Substitutions in a nanobody designed against a Hyalangium DUF5666 domain-containing protein

Target, the DUF5666 domain-containing protein from Hyalangium (possibly a single domain of it): MGTLGLVSMPALAQEPPAEVRSLREVSGPITAVNLRGGTVTVELEQANERVELRVDGDTTIFLPGRTGHLADLKAGQRVRAAYEPRERIWVAQWIELLEP

Starting nanobody, numbered sequentially along the chain: QVQLVESGGGLVQAGGSLRLSCAASGFTGSIAPAYWYRQAPGKEREWVAAINFNGDPTRYADSVKGRFTISRDNAKNTVYLQMNSLKPEDTAVYYCNVHLRVGVDLIESYWGQGTQVTVSA

Backbone model:
Amino acid sequence: MGTLGLVSMPALAQEPPAEVRSLREVSGPITAVNLRGGTVTVELEQANERVELRVDGDTTIFLPGRTGHLADLKAGQRVRAAYEPRERIWVAQWIELLEP
Amino acid sequence: QVQLVESGGGLVQAGGSLRLSCAASGFTGSIAPAYWYRQAPGKEREWVAAINFNGDPTRYADSVKGRFTISRDNAKNTVYLQMNSLKPEDTAVYYCNVHLRVGVDLIESYWGQGTQVTVSA
């Protein structure tokens, strides 16, 4: 019975794990930018599919040498982006412009 | 197991400086963008700074722009927040948030446990 105390070392005595959220990453050319609607559409090359991402004030847009806004993105530019897959609204957490 | 360890917090007088560190370990992927957030008592957690994968570009909340600098050392898997000209309003628990690319189309966002920064008048 000497090991029962060791078995009862509960999760309460352990440090809590780091909080984790799963995001999806997409990359490809932009096919559309909707400034009024706050969205950018990215084509998935191998799947011949498109993903529409919402861009809001919490979205970080990385450009060469600076951060930017949705208005700095144009159709034809290649990006990668991470988004949180929610029901039917996919909000970009960040978008990185690949090669100017 | 991924672990994030924030350090460098403490008590400092207004006008002083602190440097926070966030060291990431326990992973085999690559680090994507990293962030600092803070949460003052009774308030919601707010974004403070962001840094891109390769250390440039950066972005700051208006309240800290010009006073705080985010940086990273990818060889050490560590993200830093240099805080200068500290004000009592900067008092909060500071959290790092690191995004790790763990698969072809999968990113995991990890949060540290936080480090307390207290700025006295």

All structures and binding outcomes described here were computed, and none was measured in an experiment.

1. P33->L was predicted to be tolerated, performing about as well as the starting design. The CDR1 proline had rested against the target's aromatic F62 and W94. Leucine is also nonpolar and could plausibly cover those rings, but the mutant could not be placed reliably on the target, so its contacts were unknown. The starting design was kept.

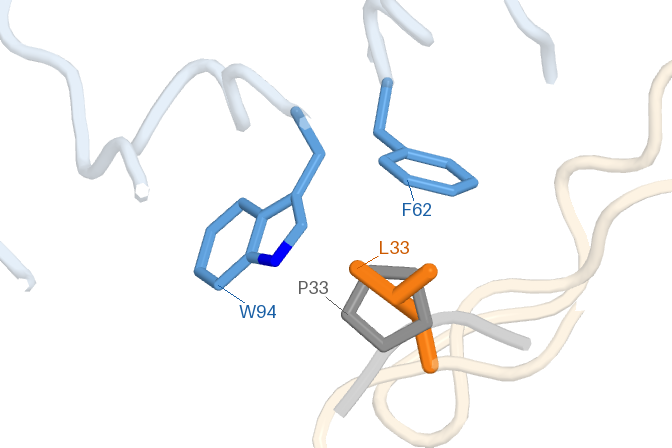
P33->L beside target F62 and W94, with the old side chain in gray, the new one in orange and target residues in blue. Here and below, any dashes link polar atoms that lie close in one sampled model; a bond that most other predictions lack is treated as absent in the text.

2. P33->F/Y110->M was inferior to the starting design by the score and was dropped. It put a bulky ring where proline had met target F62 and W94, and a flexible chain where the CDR3 tyrosine had touched target V20. Crowding or lost packing may have contributed, but no dependable pose emerged and the two effects could not be separated.

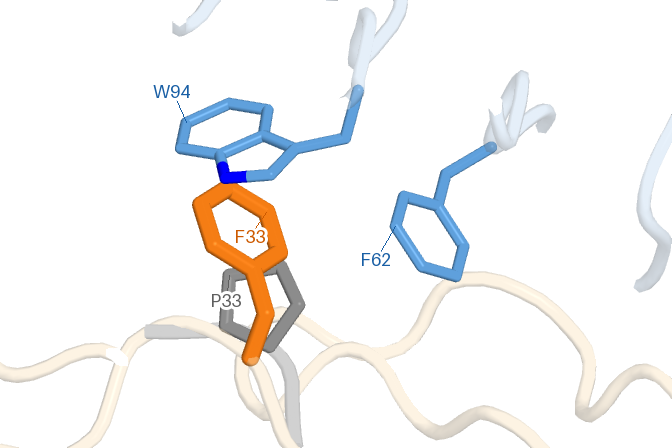
P33->F near target F62 and W94, with the mutant laid onto the earlier design's pose.

3. Y35->F/R59->N was expected to enhance affinity and became the best design so far. In CDR1, Y35 had only grazed target T60, F62, Q93 and W94, whereas the less polar F35 packed against W94. In CDR2, R59 had hydrogen-bonded to the backbone of target T59; N59 bonded to target T67 instead and preserved the packing there. Framework R45 also gained a salt bridge with target E19. Neither substitution could be credited alone.

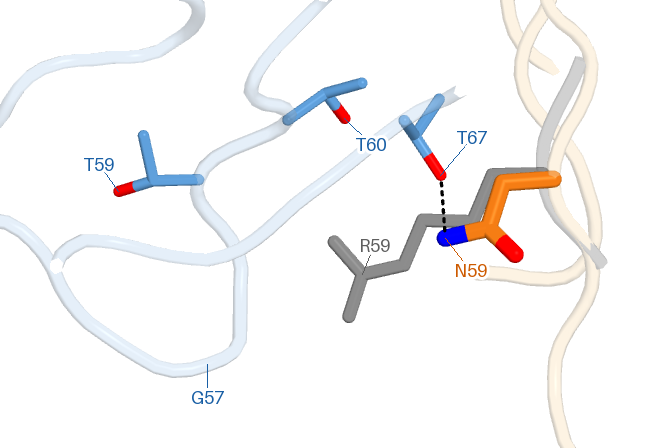
R59->N with target G57, T59, T60 and T67.

4. With I51->M/D105->E/S109->Q, predicted affinity decreased from that of mutant 3, which was retained. CDR2 I51 had hardly reached target F62. In CDR3, D105 and S109 had formed main-chain hydrogen bonds with target E25 and R21, respectively, and S109 also lay against target R21 and L23. Longer side chains may have disturbed this pairing with the target's strand, though the pose was too uncertain to tell.

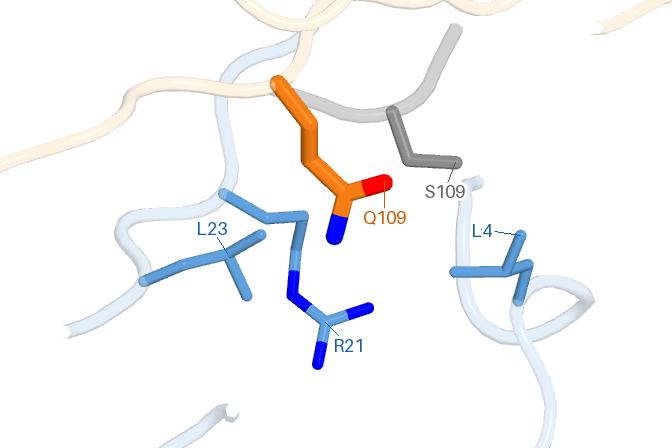
S109->Q with target L4, R21 and L23.

5. Y110->I left predicted affinity essentially unchanged and was not adopted. Isoleucine packed against target V20 as tyrosine had, and binder H99 gained packing against target W94. This suggested that a nonpolar side chain was enough at this CDR3 position, without a ring or hydroxyl.

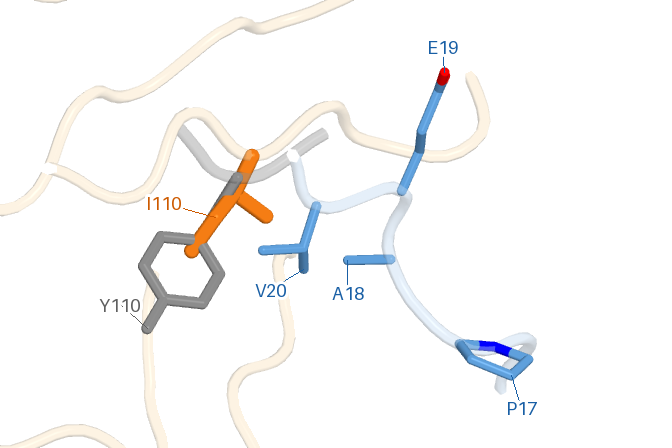
Y110->I with target P17, A18, E19 and V20.

6. P57->I was also predicted to be tolerated, with no clear gain, so mutant 3 remained the best design so far. The CDR2 proline had lain against target F62, R66 and T67. Isoleucine held on to F62 and R66 but not T67, and the salt bridge between binder R45 and target E19 disappeared. Neither lost contact appeared essential.

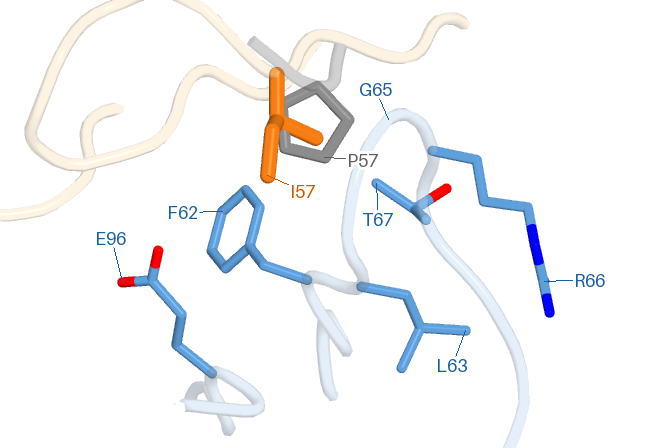
P57->I with target F62, L63, G65, R66, T67 and E96.

7. R101->H/L106->W/I107->F was predicted to be severely damaging and was discarded. In CDR3, R101 had formed a salt bridge with target E25, while L106 had only brushed target S22, L23 and R24. I107 had paired its backbone with target L23 and nestled among target L23, E25 and W94. Losing the positive charge or crowding that niche could have explained the result, but there was no trustworthy pose to check.

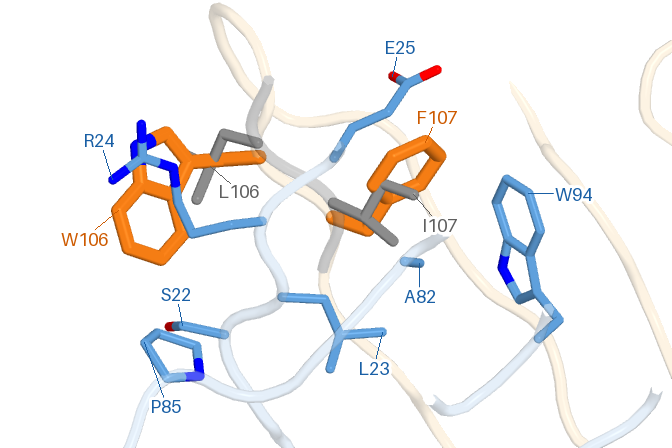
I107->F and L106->W with target S22, L23, R24, E25, A82, P85 and W94.

8. Predicted affinity increased with E108->H, which was added to the best design so far. The CDR3 glutamate had packed against target V20 alone; histidine reached target S22 as well, and framework Q113 gained a hydrogen bond to the backbone of target P16. A largely neutral ring probably covered this part of the strand better than a carboxylate did.

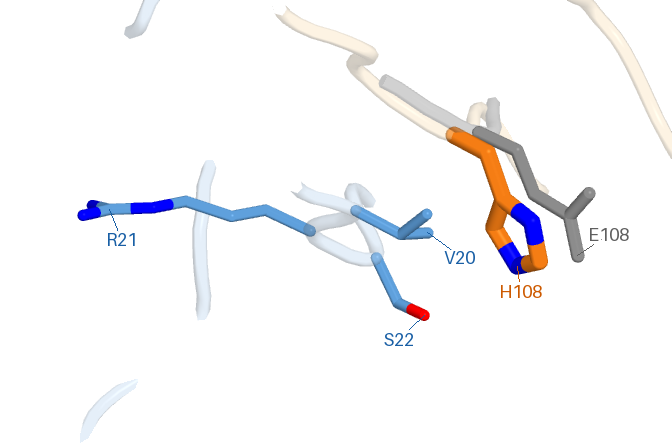
E108->H with target V20, R21 and S22.

9. F35->L was expected to reduce affinity sharply relative to mutant 8 and was rejected. The phenylalanine had packed against target T60 in that design, and against target W94 in mutant 3. The leucine mutant had no reliable pose. Since leucine is also hydrophobic, the size or flat shape of the ring probably mattered.

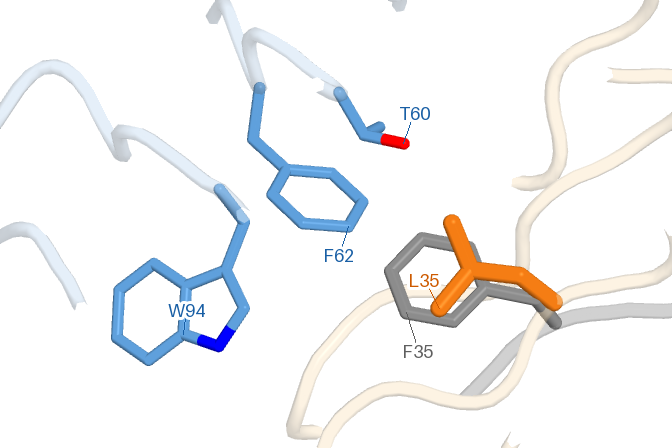
F35->L with target T60, F62 and W94.

10. D105->G was predicted to bind more tightly than mutant 8 and replaced it as the best design so far. Both residues made the same main-chain hydrogen bond with target E25, so the contacts did not account for the gain. Glycine may have let CDR3 bend more easily, or helped by removing a negative charge near that glutamate.

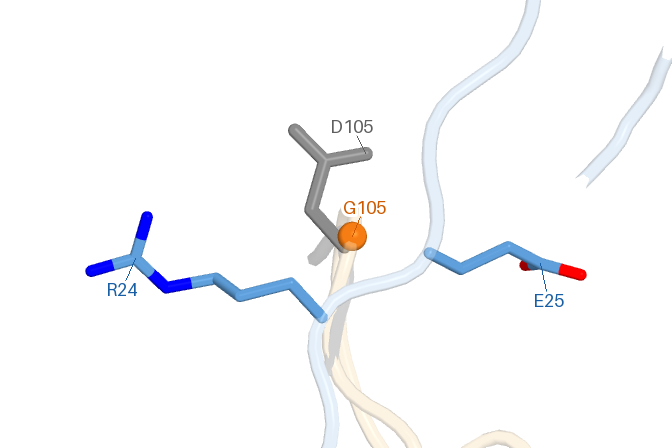
D105->G with target R24 and E25.

11. I107->F/Y110->S was far inferior to mutant 10 by the score and was set aside. I107 had filled the space among target L23, E25 and W94, and Y110 had covered target P17 and V20. Phenylalanine may have been too large for the first site, or serine too small and polar for the second. The binding mode was unresolved, and as in mutant 7, I107->F was not tested alone.

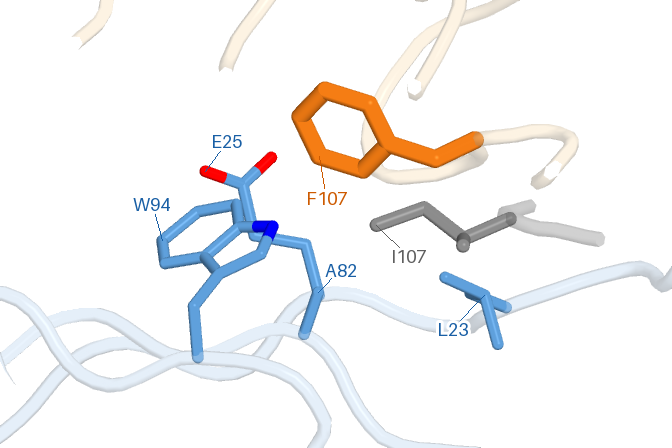
I107->F with target L23, E25, A82 and W94.

12. Predicted affinity fell steeply with N59->T/R101->E/S109->W, leaving mutant 10 in place. N59 had hydrogen-bonded to target T67, R101 had formed a salt bridge with target E25, and S109 had paired with the backbone of target R21 while touching target L23. Glutamate at 101 could repel E25, and tryptophan could obstruct the strand pairing. Without a credible pose, both explanations remained conjecture.

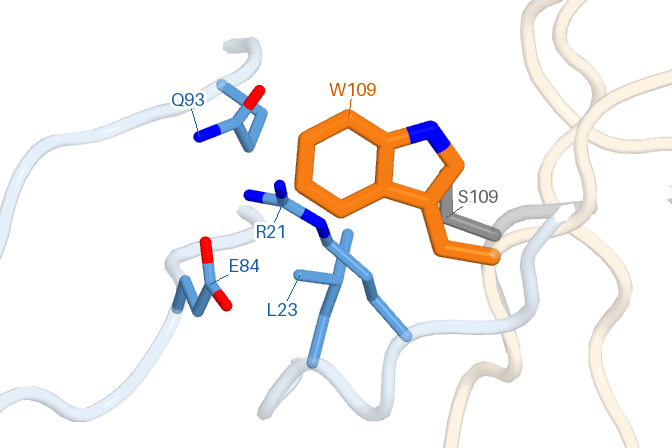
S109->W with target R21, L23, E84 and Q93, the mutant laid onto the earlier design's pose.

13. T58->Y/G105->R was predicted to bind much more weakly and was not kept. CDR2 T58 had scarcely touched target T67, and G105 had bonded to the backbone of target E25. The nanobody now adopted a different pose: Y58 packed against target P64 and hydrogen-bonded to the backbone of target L97, while R105 met target L23 and formed a salt bridge with target E84. These new contacts apparently did not compensate for leaving the earlier arrangement.

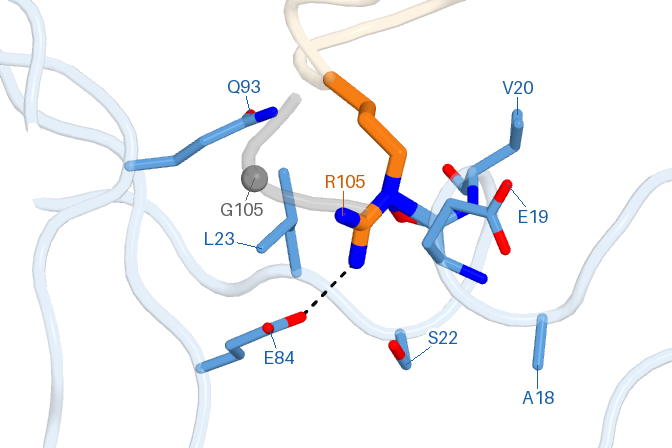
G105->R with target A18, E19, V20, S22, L23, E84 and Q93, the old binder laid onto the new pose.

14. P57->F/R101->Y was expected to reduce affinity, and mutant 10 was again retained. Proline had contacted target F62, G65 and R66; phenylalanine kept F62 but otherwise turned to target L63, P64 and E96. Y101 still packed against target E25, with a hydrogen bond replacing the salt bridge. Binder N52 gained packing against target E96, and binder Q113 lost it against target A18. The weaker pairing with E25 was one possible cause, the bulkier CDR2 another.

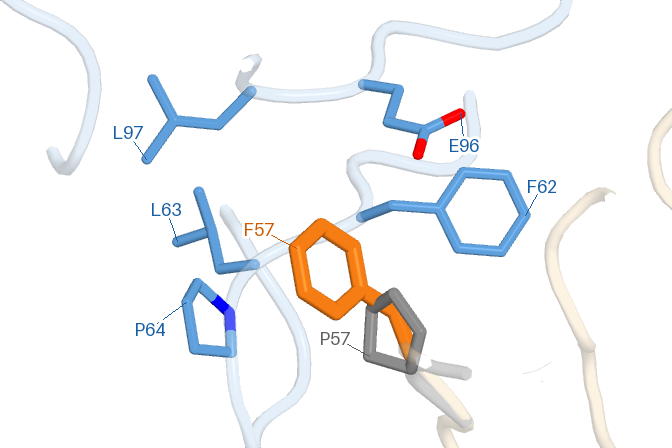
P57->F with target F62, L63, P64, E96 and L97, the old binder laid onto the new pose.

15. N59->R, which restored the starting residue, was predicted to be highly advantageous and gave a new best design so far. Asparagine had engaged only target T67. The longer arginine, rich in hydrogen-bond donors, bonded to target T60 and the backbone of target G57 and T59, and packed against target T60 and T67. Binder Q3, L4 and A50 also gained packing against target Q14, P17 and T60, respectively. In hindsight, mutant 3 had probably benefited from Y35->F despite losing this arginine.

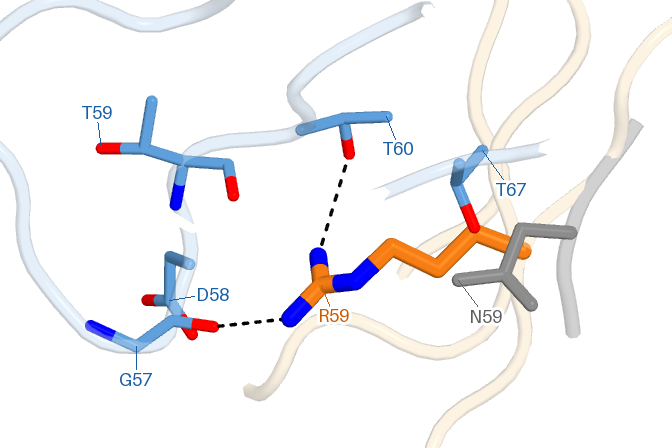
N59->R with target G57, D58, T59, T60 and T67.

16. I51->M/R59->D/H99->F was predicted to be very damaging compared with mutant 15 and was discarded. M51, like isoleucine, hardly reached target F62. D59 bonded to target T67 but gave up the arginine's bonds to target G57, T59 and T60. In CDR3, F99 packed against target L23, Q93 and W94 but lacked the histidine's hydrogen bond to W94. Binder F35 and F53 gained packing, while binder Q3 and L4 lost their bonds to target E15. Given mutant 15, losing the arginine was a likely contributor.

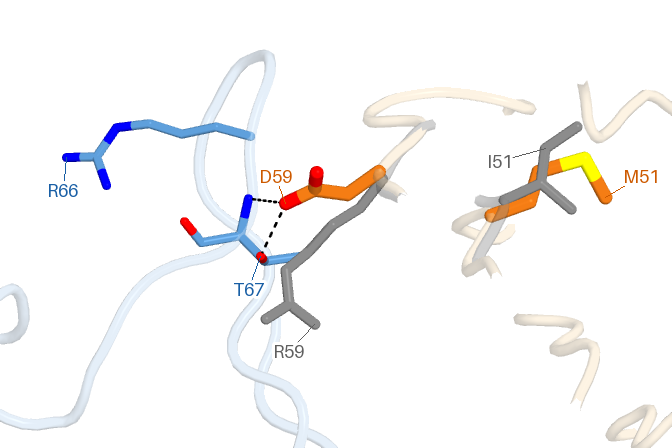
R59->D and I51->M with target R66 and T67, the old binder laid onto the new pose.

17. With F35->Y/N52->S/H108->E, predicted affinity decreased greatly, so mutant 15 stood. Y35 gave up the phenylalanine's close packing against target W94. In CDR2, the shorter S52 still touched target F62 but lost the hydrogen bond to target E96. E108 kept target V20 and lost target S22. Binder Q3 and L4 no longer bonded to target E15, and binder A50 left target T60. The two reversions fitted the earlier results, although no substitution was isolated.

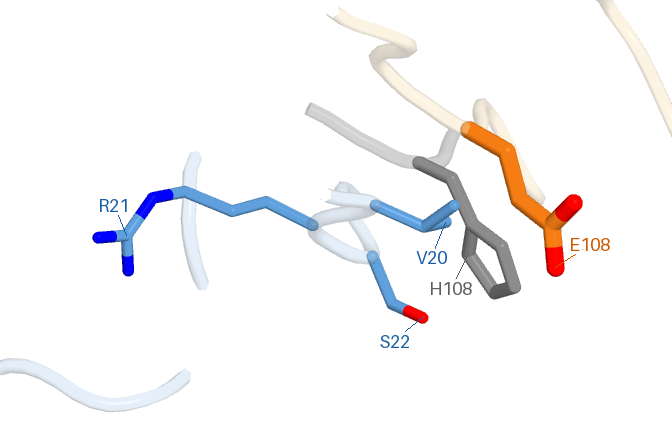
H108->E with target V20, R21 and S22.

18. P33->T was predicted to bind far more weakly than mutant 15 and was rejected. Threonine kept the packing against target F62 and W94 and even added a hydrogen bond to W94, but the pose shifted, and binder Q3 and L4 lost contacts with target Q14 and E15. Since leucine had been tolerated in the starting design, threonine's polarity or branching near the backbone may have mattered more than the loss of proline itself.

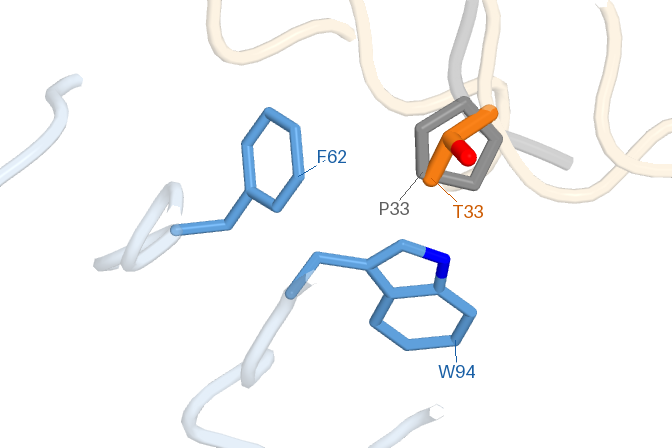
P33->T with target F62 and W94.

19. N52->Y/P57->A/H99->N was superior to mutant 15 by the score and was adopted. Y52 kept the asparagine's contact with target F62 and hydrogen bond to target E96, and added packing against E96. A57 retained target F62 and R66 but not T67, which binder T58 now engaged through a backbone hydrogen bond. N99 packed against target W94, giving up the histidine's bond to it and contact with target Q93. Binder A32 and F35 gained packing against target W94 and Q93, respectively, while binder Q3 and L4 lost contacts with target Q14 and E15. Alanine may have made room for the tyrosine, but the gain could be assigned only to the combination.

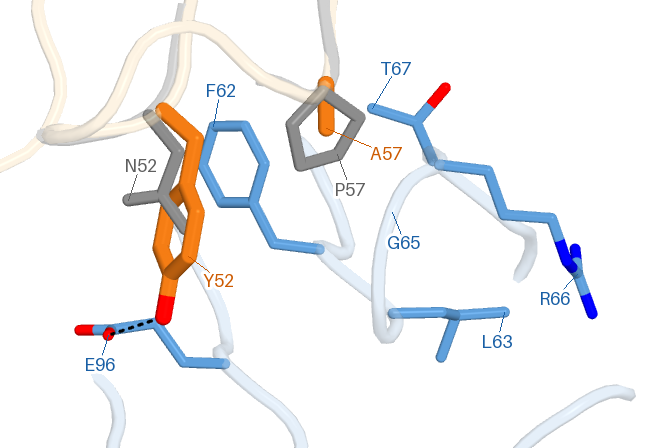
P57->A and N52->Y with target F62, L63, G65, R66, T67 and E96.

Mutant 19 was the best design overall, with a confidently modelled interface and a predicted affinity far above that of the starting nanobody. It carried Y35->F/N52->Y/P57->A/H99->N/D105->G/E108->H.

Final sequence: QVQLVESGGGLVQAGGSLRLSCAASGFTGSIAPAFWYRQAPGKEREWVAAIYFNGDATRYADSVKGRFTISRDNAKNTVYLQMNSLKPEDTAVYYCNVNLRVGVGLIHSYWGQGTQVTVSA

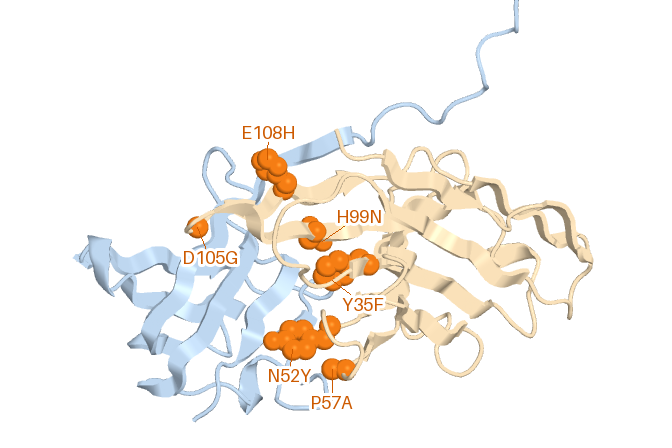
The whole final complex, with the target in pale blue, the binder in pale orange and side chains that differ from the start as orange spheres.

Against this target, the predictions favored a CDR3 that paired with the exposed strand, with binder G105, I107, S109 and framework W111 bonding to the backbone of target E25, L23, R21 and E19, respectively. Glycine was preferred to aspartate at binder position 105 and histidine to glutamate at 108, while tyrosine or isoleucine served at 110 over target V20. Binder R101 supplied a positive charge for target E25 and E96, despite lying near target R80. Every mutant that replaced R101 or enlarged I107 or S109 fared worse, though always with other substitutions present.

Around target F62 and W94, the predictions favored nonpolar packing from binder P33 and a phenylalanine at 35. The combination of Y52, which also bonded to target E96, with the small A57 and N99 was preferred as a set. At target G57 to T60, the clearest preference was for arginine at binder position 59, long enough to donate hydrogen bonds to the backbone. The substitutions most directly disfavored were threonine at 33, leucine at 35 and asparagine at 59, and added hydrogen bonds or salt bridges did not rescue the mutants that moved the nanobody out of its pose.